# Side-chain replacements in a minibinder against a Larkinella PAS domain-containing protein

The target is a PAS domain-containing protein from Larkinella, or possibly one domain of it: MHLNQSYAEYLQHTSISARPFPAASLEVFLLDQAQDRHHRREVETLQDFAEVFDWKLRRNYEKVLHDGYTLIVSNAAKSILWVSHQFLAMTGYSPNEVIGRTPRFLQGPDTDPARIRQLSNELALASQSQRITPICQQLINYRKGGIPYLCDLEIDPIWNHRGELTHYIAVEKEV

The starting design is a 69-residue minibinder: SVTPKELLEEVTSELEAIAEVMEASKDEDESEYDYKLRGTRMVLKMIIRIKKKHGITYDEMMALLLEAQ

Predicted complex (target, then binder):
């Protein structure tokens, strides 16, 4: 990647002005490049998933990652296959603790069962109706250790090039 | 075309080679997340290579592996 292209992409994904800057602005730029290293590897991982499973992606997940959202890839049975690095900071669970599990383990006493039922119903309908738009919900989830947080989530149904719903990508942020 | 038994042997051998590479390259300064991500990407790239080598989809690959059991 050329530095000029990286700098232009940096400006599109940060609140920092495009003006040339003193040494303090260089420090911010360098620290942001370290964070971009995580995002680049994660974008490449999603591209590898897409190639393995023949996904037809309709959303720019590179921008989603740069905007600070957590990504969770799950199969059609909702078992977690992969999480982005923000997942640990948001939930306190490492990837080793969550791969193969459904997200149900994040629920707790204050999680609204009506919202869970609504989400489950919309997910079931998505598989029947060829839905391509996100399924949106807010849920109270619980970090490792039992601390509640409000999670804003958008679940993208992921279809392959043969028209089969094979995966979900959840885009999540603590509100 | 690849037989179920041949594919299972190929996948098993590749997974063993990946495990050896991951263990040999383990670095205390690398985070658990980054280590897991490297391993995940090696497995995904292996699957991509096998799909291309045999001209099969992921679903066909899984069907052959299940048949080999």
């Amino acid at each position: 990647m050329h530095l000029n292209q990286s700098y232009a992409e940096y400006l599109q994904h940060t609140s920092i002005s495009a003006r040339p800057f003193p040494a303090a602005s260089l420090e911010v730029f360098l620290l942001d490049q370290a964070q971009d290293r995580h995002h680049r590897r994660e974008v490449e991982t999603l591209q590898d998933f897409a190639e393995v499973f023949d996904w037809k992606l309709r959303r720019n997940y590179e921008k989603v990652l740069h905007d600070g959202y957590t990504l969770i890839v799950s199969n059609a049975a909702k078992s977690i296959l992969w999480v982005s690095h923000q997942f640990l900071a948001m939930t306190g669970y490492s990837p080793n603790e969550v791969i193969g599990r459904t997200p149900r383990f994040l629920q707790g006493p204050d999680t609204d069962p009506a919202r869970i039922r609504q989400l489950s119903n919309e997910l079931a309908l998505a598989s029947q109706s060829q839905r391509i738009t996100p399924i949106c919900q807010q849920l109270i989830n619980y970090r490792k250790g039992g601390i509640p947080y409000l999670c804003d989530l958008e679940i993208d149904p992921i279809w392959n090039h043969r028209g089969e719903l094979t995966h979900y990508i959840a885009v999540e942020k603590e509100v | 075309s690849v037989t179920p038994k041949e594919l299972l042997e190929e996948v098993t051998s590749e997974l063993e080679a990946i495990a050896e590479v991951m263990e040999a390259s383990k670095d205390e300064d690398e985070s658990e997340y980054d280590y897991k991500l490297r391993g995940t990407r090696m497995v995904l790239k292996m699957i991509i290579r096998i799909k291309k080598k045999h001209g099969i989809t992921y679903d066909e690959m899984m069907a052959l592996l299940l048949e080999a059991q």

The site includes a helical stretch of the target from H38 to F53, where acidic E42, E44, D48 and E51 lie among basic R41 and nonpolar F49 and V52. Target residues L81 to H85, L88, S94 to N96, I99, R162 and E164 also contribute. The binder meets this surface mainly through helix 2, with further contacts from helix 3.

All structures and outcomes here are computed predictions, plausible but untested by experiment. Each design makes one replacement in the reference, the best binder up to that point.

## Y to F at position 33

Y to F at position 33 is expected to weaken the complex greatly. In helix 2, the tyrosine packs against target S84, H85 and P95 and hydrogen-bonds to target E42 and the backbone of V83 and H85. Phenylalanine lacks only the hydroxyl, yet the binder can no longer be placed reliably, suggesting that these hydrogen bonds anchor it.

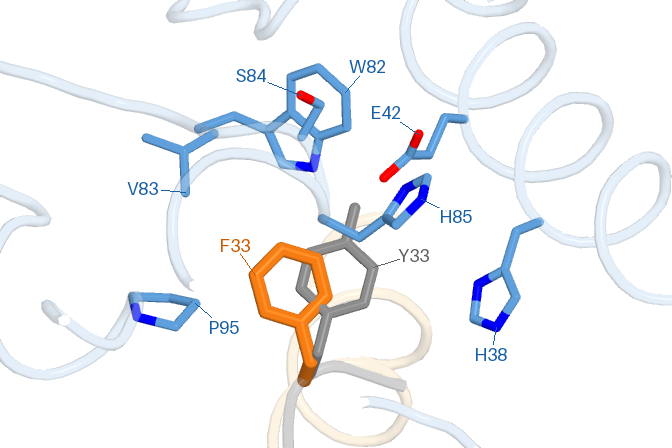
Y to F at position 33, with the old side chain gray, the new one orange, and target residues, including E42, V83 and H85, blue. The close-ups each come from a single predicted structure, whose polar contacts are dashed; the text follows the consensus of the predictions, so the two can differ.

## R to W at position 38

For R to W at position 38, the predicted change in binding is negligible. The helix 2 arginine only grazes target R41, and tryptophan finds no lasting partner, so the position appears peripheral.

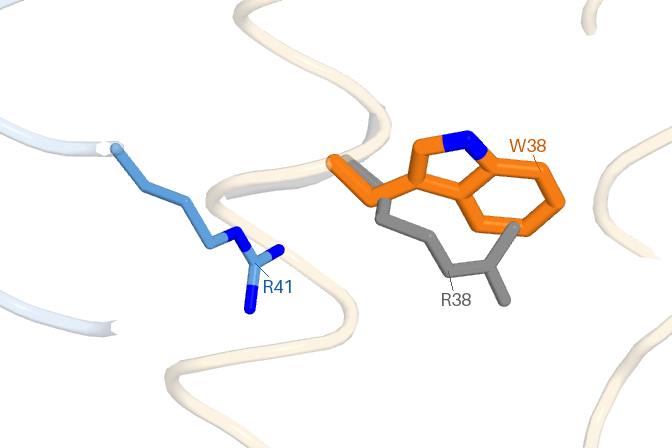
R to W at position 38, beside target R41.

## R to L at position 41

Compared with the reference, the design with R to L at position 41 is predicted to bind far better. In helix 2, the binder's arginine forms salt bridges with target E44 and D48. Leucine gives these up and rests against target R41, E44 and T45. Binder K45 gains a bridge to target E44, while binder D34 loses its bridge to target R41. The benefit may come from removing a long, positive side chain near the target's own arginine. This replacement is carried forward.

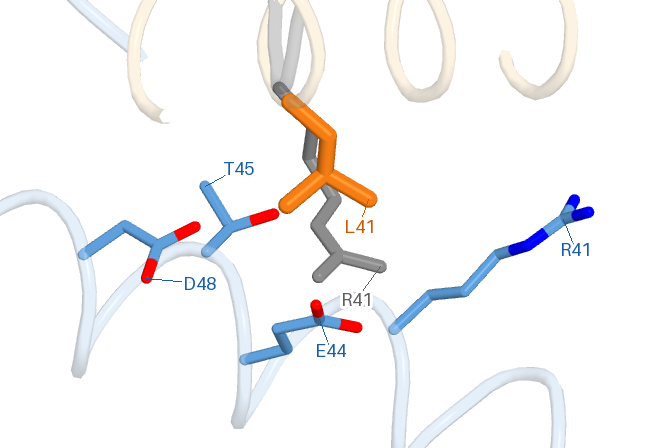
R to L at position 41, among target R41, E44, T45 and D48.

## D to N at position 59

According to the model, D to N at position 59 decreases binding. The helix 3 aspartate pairs with target R162 but also lies near the like charge of target E164. Neutral asparagine merely brushes E164, so the lost salt bridge probably outweighs any relief from repulsion.

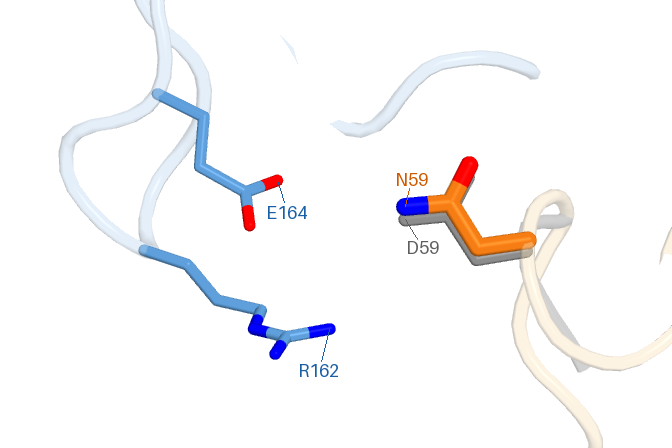
D to N at position 59, with target R162 and E164.

## K to N at position 52

K to N at position 52 is expected to make the complex much weaker. The helix 2 lysine forms a salt bridge with target E51. The shorter, uncharged asparagine keeps no stable contact and the binder docks differently, suggesting that the charge pair helps to position the helix.

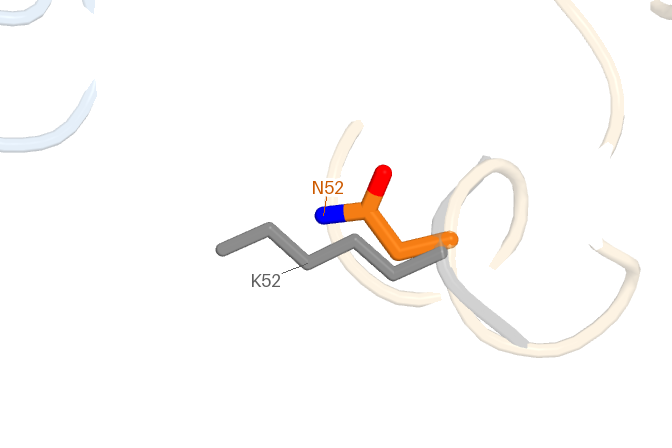
K to N at position 52, with the old binder laid onto the new pose.

## Y to W at position 58

The computed effect of Y to W at position 58 is a large decrease in binding. From helix 3, tyrosine lies against target V52 and F53. Tryptophan does not hold these contacts and the binder adopts another pose, perhaps because the larger ring does not fit.

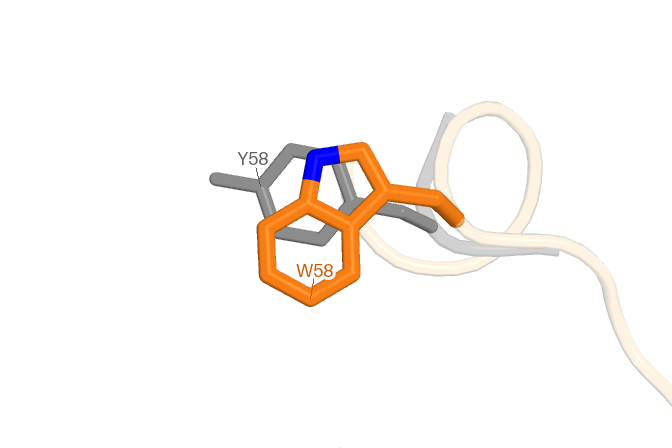
Y to W at position 58, with the old binder laid onto the new pose.

## E to N at position 32

Next to the reference, the design with E to N at position 32 is predicted to bind far worse. The helix 2 glutamate hydrogen-bonds to N96 in a target loop, which asparagine scarcely reaches. Lost length or charge may be responsible, although this contact hardly explains so large an effect.

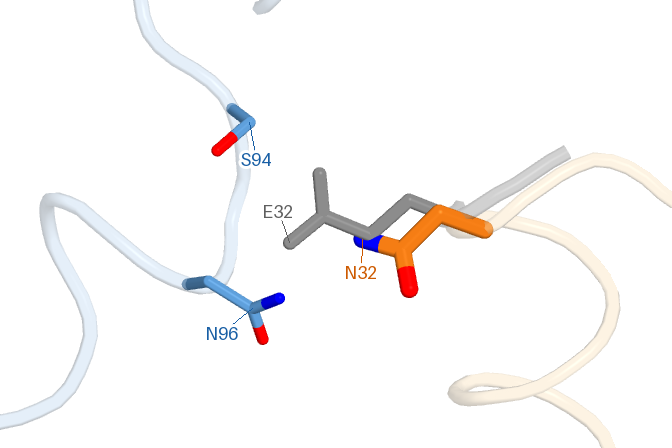
E to N at position 32, near target S94 and N96.

## Y to V at position 33

In the model, Y to V at position 33 sharply decreases binding. The reference tyrosine touches target H38, S84, H85 and P95 and retains its hydrogen bonds. With valine, no dependable pose emerges, presumably because it supplies neither ring nor hydroxyl.

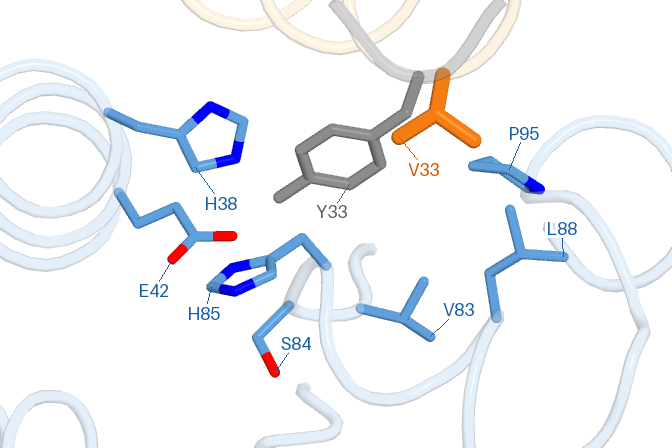
Y to V at position 33, laid onto the earlier pose among target residues including E42, H85 and P95.

## K to N at position 36

K to N at position 36 is expected to leave the complex about as strong. Like the helix 2 lysine it replaces, asparagine hydrogen-bonds to target N96. It also meets target P95 as the pose shifts, without evident benefit.

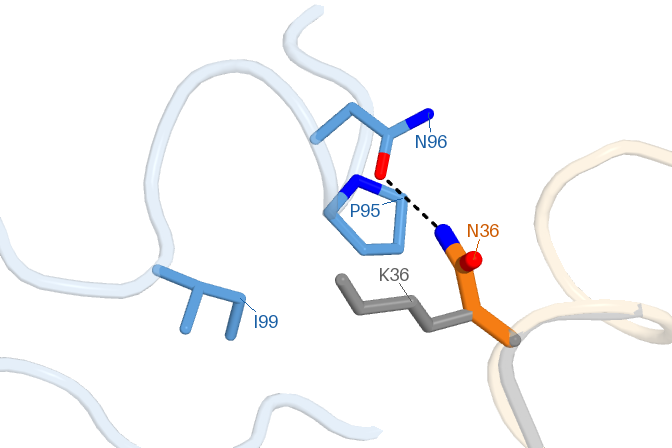
K to N at position 36, with target P95, N96 and I99.

## L to F at position 41

For L to F at position 41, the predicted change is a steep fall in binding. Leucine fits against target R41, E44 and T45, whereas phenylalanine leaves the binder's placement uncertain. A rigid ring may be too bulky against this target helix.

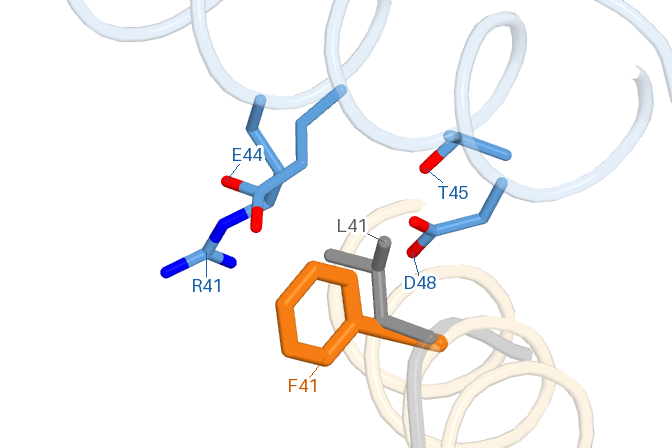
L to F at position 41, with target R41, E44, T45 and D48.

## K to I at position 36

The design with K to I at position 36 is predicted to bind about as well as the reference. Isoleucine trades the hydrogen bond to target N96 for nonpolar contact with target P95, and the effects may roughly cancel.

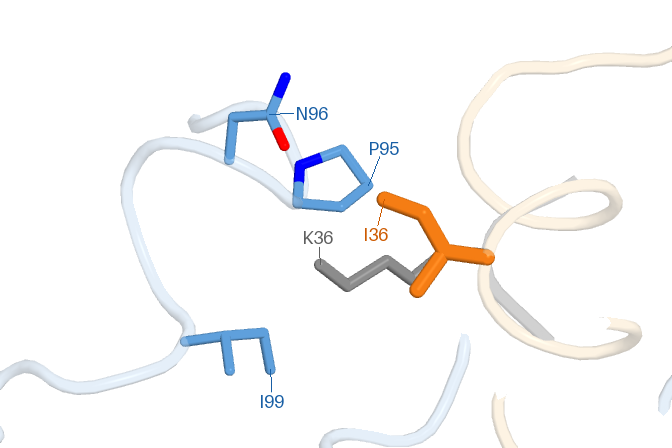
K to I at position 36, near target P95, N96 and I99.

## Y to N at position 33

According to the model, Y to N at position 33 greatly reduces binding. No trustworthy pose is found. Asparagine can form hydrogen bonds, but is probably too short to reproduce those of tyrosine with target E42, V83 and H85.

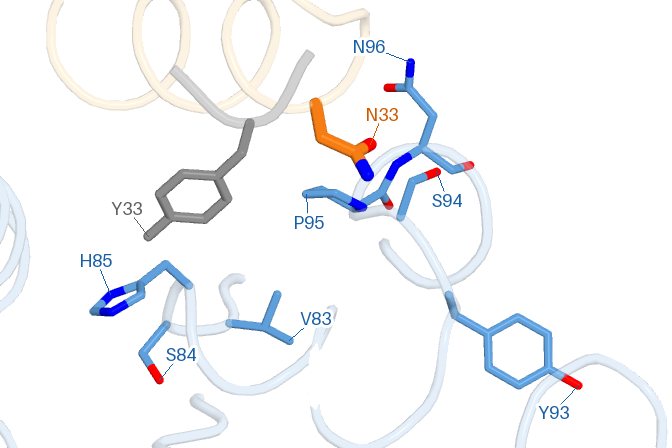
Y to N at position 33, laid onto the earlier pose beside target residues including V83, H85 and P95.

## Y to I at position 33

Y to I at position 33 is expected to weaken the complex severely. The binder again lacks a reliable placement. Hydrophobic bulk seems no substitute for a ring that lies against target H85 and P95 while presenting a hydroxyl.

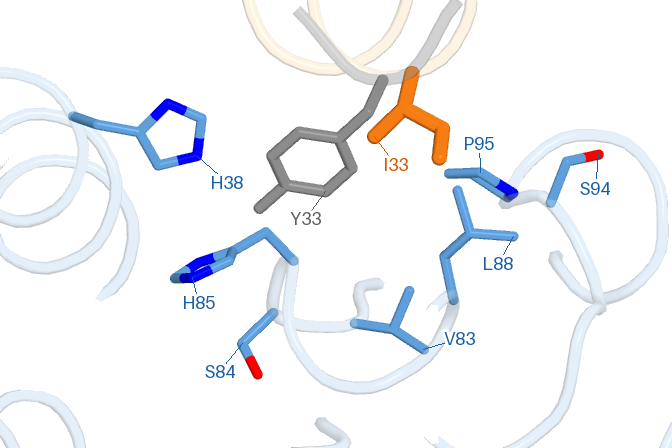
Y to I at position 33, laid onto the earlier pose near target residues including H38, H85 and P95.

## K to W at position 36

The computed effect of K to W at position 36 is an increase in binding. Lysine's hydrogen bond to target N96 gives way to packing against target W82, P95 and I99. The pose shifts, and binder Y33 also meets target L88. The broad indole probably covers a nonpolar patch of which asparagine and isoleucine reach only P95. This design becomes the reference.

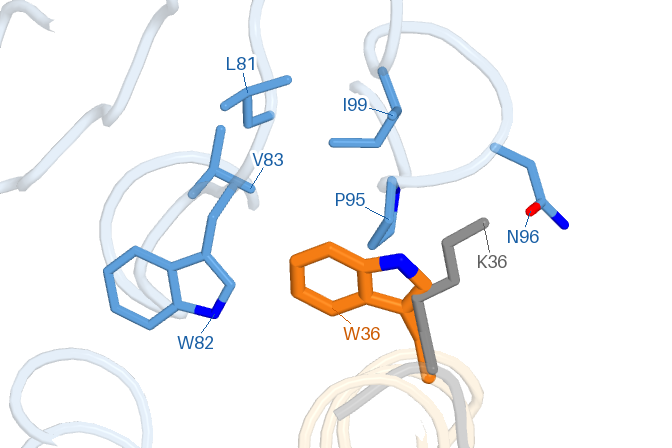
K to W at position 36, with target residues including W82, P95 and I99.

## L to H at position 41

Against the new reference, the design with L to H at position 41 is predicted to bind worse. Histidine hydrogen-bonds to target D48 but loses leucine's packing, and in the shifted pose binder K45 loses its salt bridge to target E44. As with phenylalanine, a ring may sit awkwardly here.

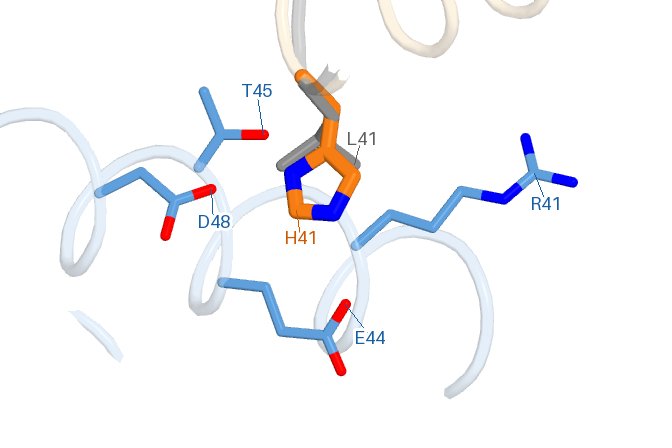
L to H at position 41, beside target R41, E44, T45 and D48.

## L to A at position 41

In the model, L to A at position 41 leaves binding essentially unaffected. Alanine makes no persistent contact, the pose shifts, and binder K45 settles against target D48. Leucine's packing thus seems dispensable, and its earlier gain probably owes more to the removal of arginine.

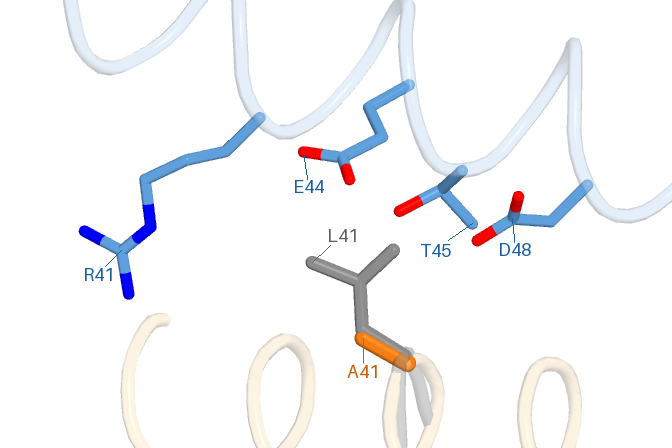
L to A at position 41, near target R41, E44, T45 and D48.

## L to M at position 41

L to M at position 41 is expected to leave the strength of the complex about unchanged. In a shifted pose, methionine keeps contact with target R41 and E44 but not T45, which binder L37 now touches. Its flexibility may let it fit where rings fit poorly.

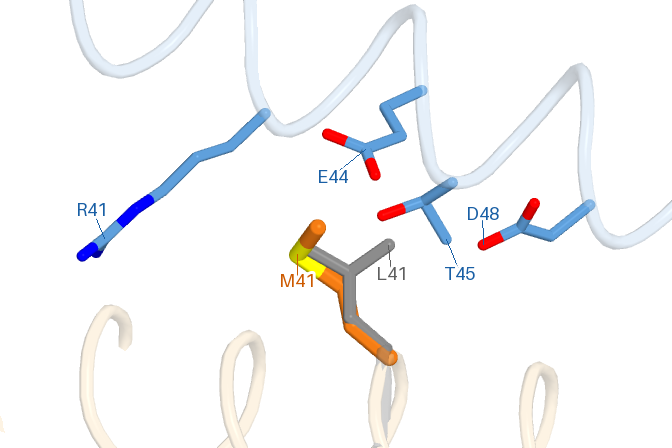
L to M at position 41, among target R41, E44, T45 and D48.

## The final design

The best design combines R to L at position 41 with K to W at position 36: SVTPKELLEEVTSELEAIAEVMEASKDEDESEYDYWLRGTLMVLKMIIRIKKKHGITYDEMMALLLEAQ

It is predicted to bind far better than the starting design, and its interface is modelled with confidence.

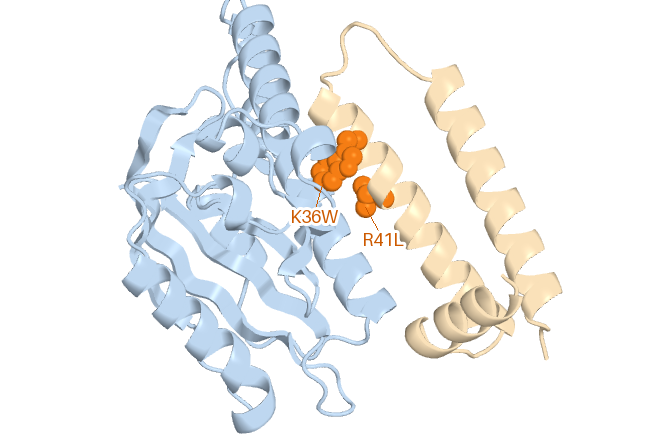
The final complex, with the target pale blue, the binder pale orange, and binder W36 and L41 as orange spheres.

## What the target wants from a binder

The predictions favor tyrosine at binder position 33, hydrogen-bonded to target E42 and the backbone of V83 and H85. Even phenylalanine is a poor substitute. They also favor tryptophan at position 36, across target W82, P95 and I99. Position 41 suits a nonpolar side chain without a ring, with leucine, alanine and methionine about equal.

Binder E32, D59 and Y58 are best kept, facing target N96, R162 and the V52–F53 patch, respectively. So is binder K52, although its salt bridge is not seen in the final model. Binder L44, I47 and I48 pack along the target helix around F49 and V52, but their contribution is untested.

The predictions argue against arginine, histidine or phenylalanine at position 41, tryptophan at 58, and asparagine in place of the charged residues at 32, 52 and 59.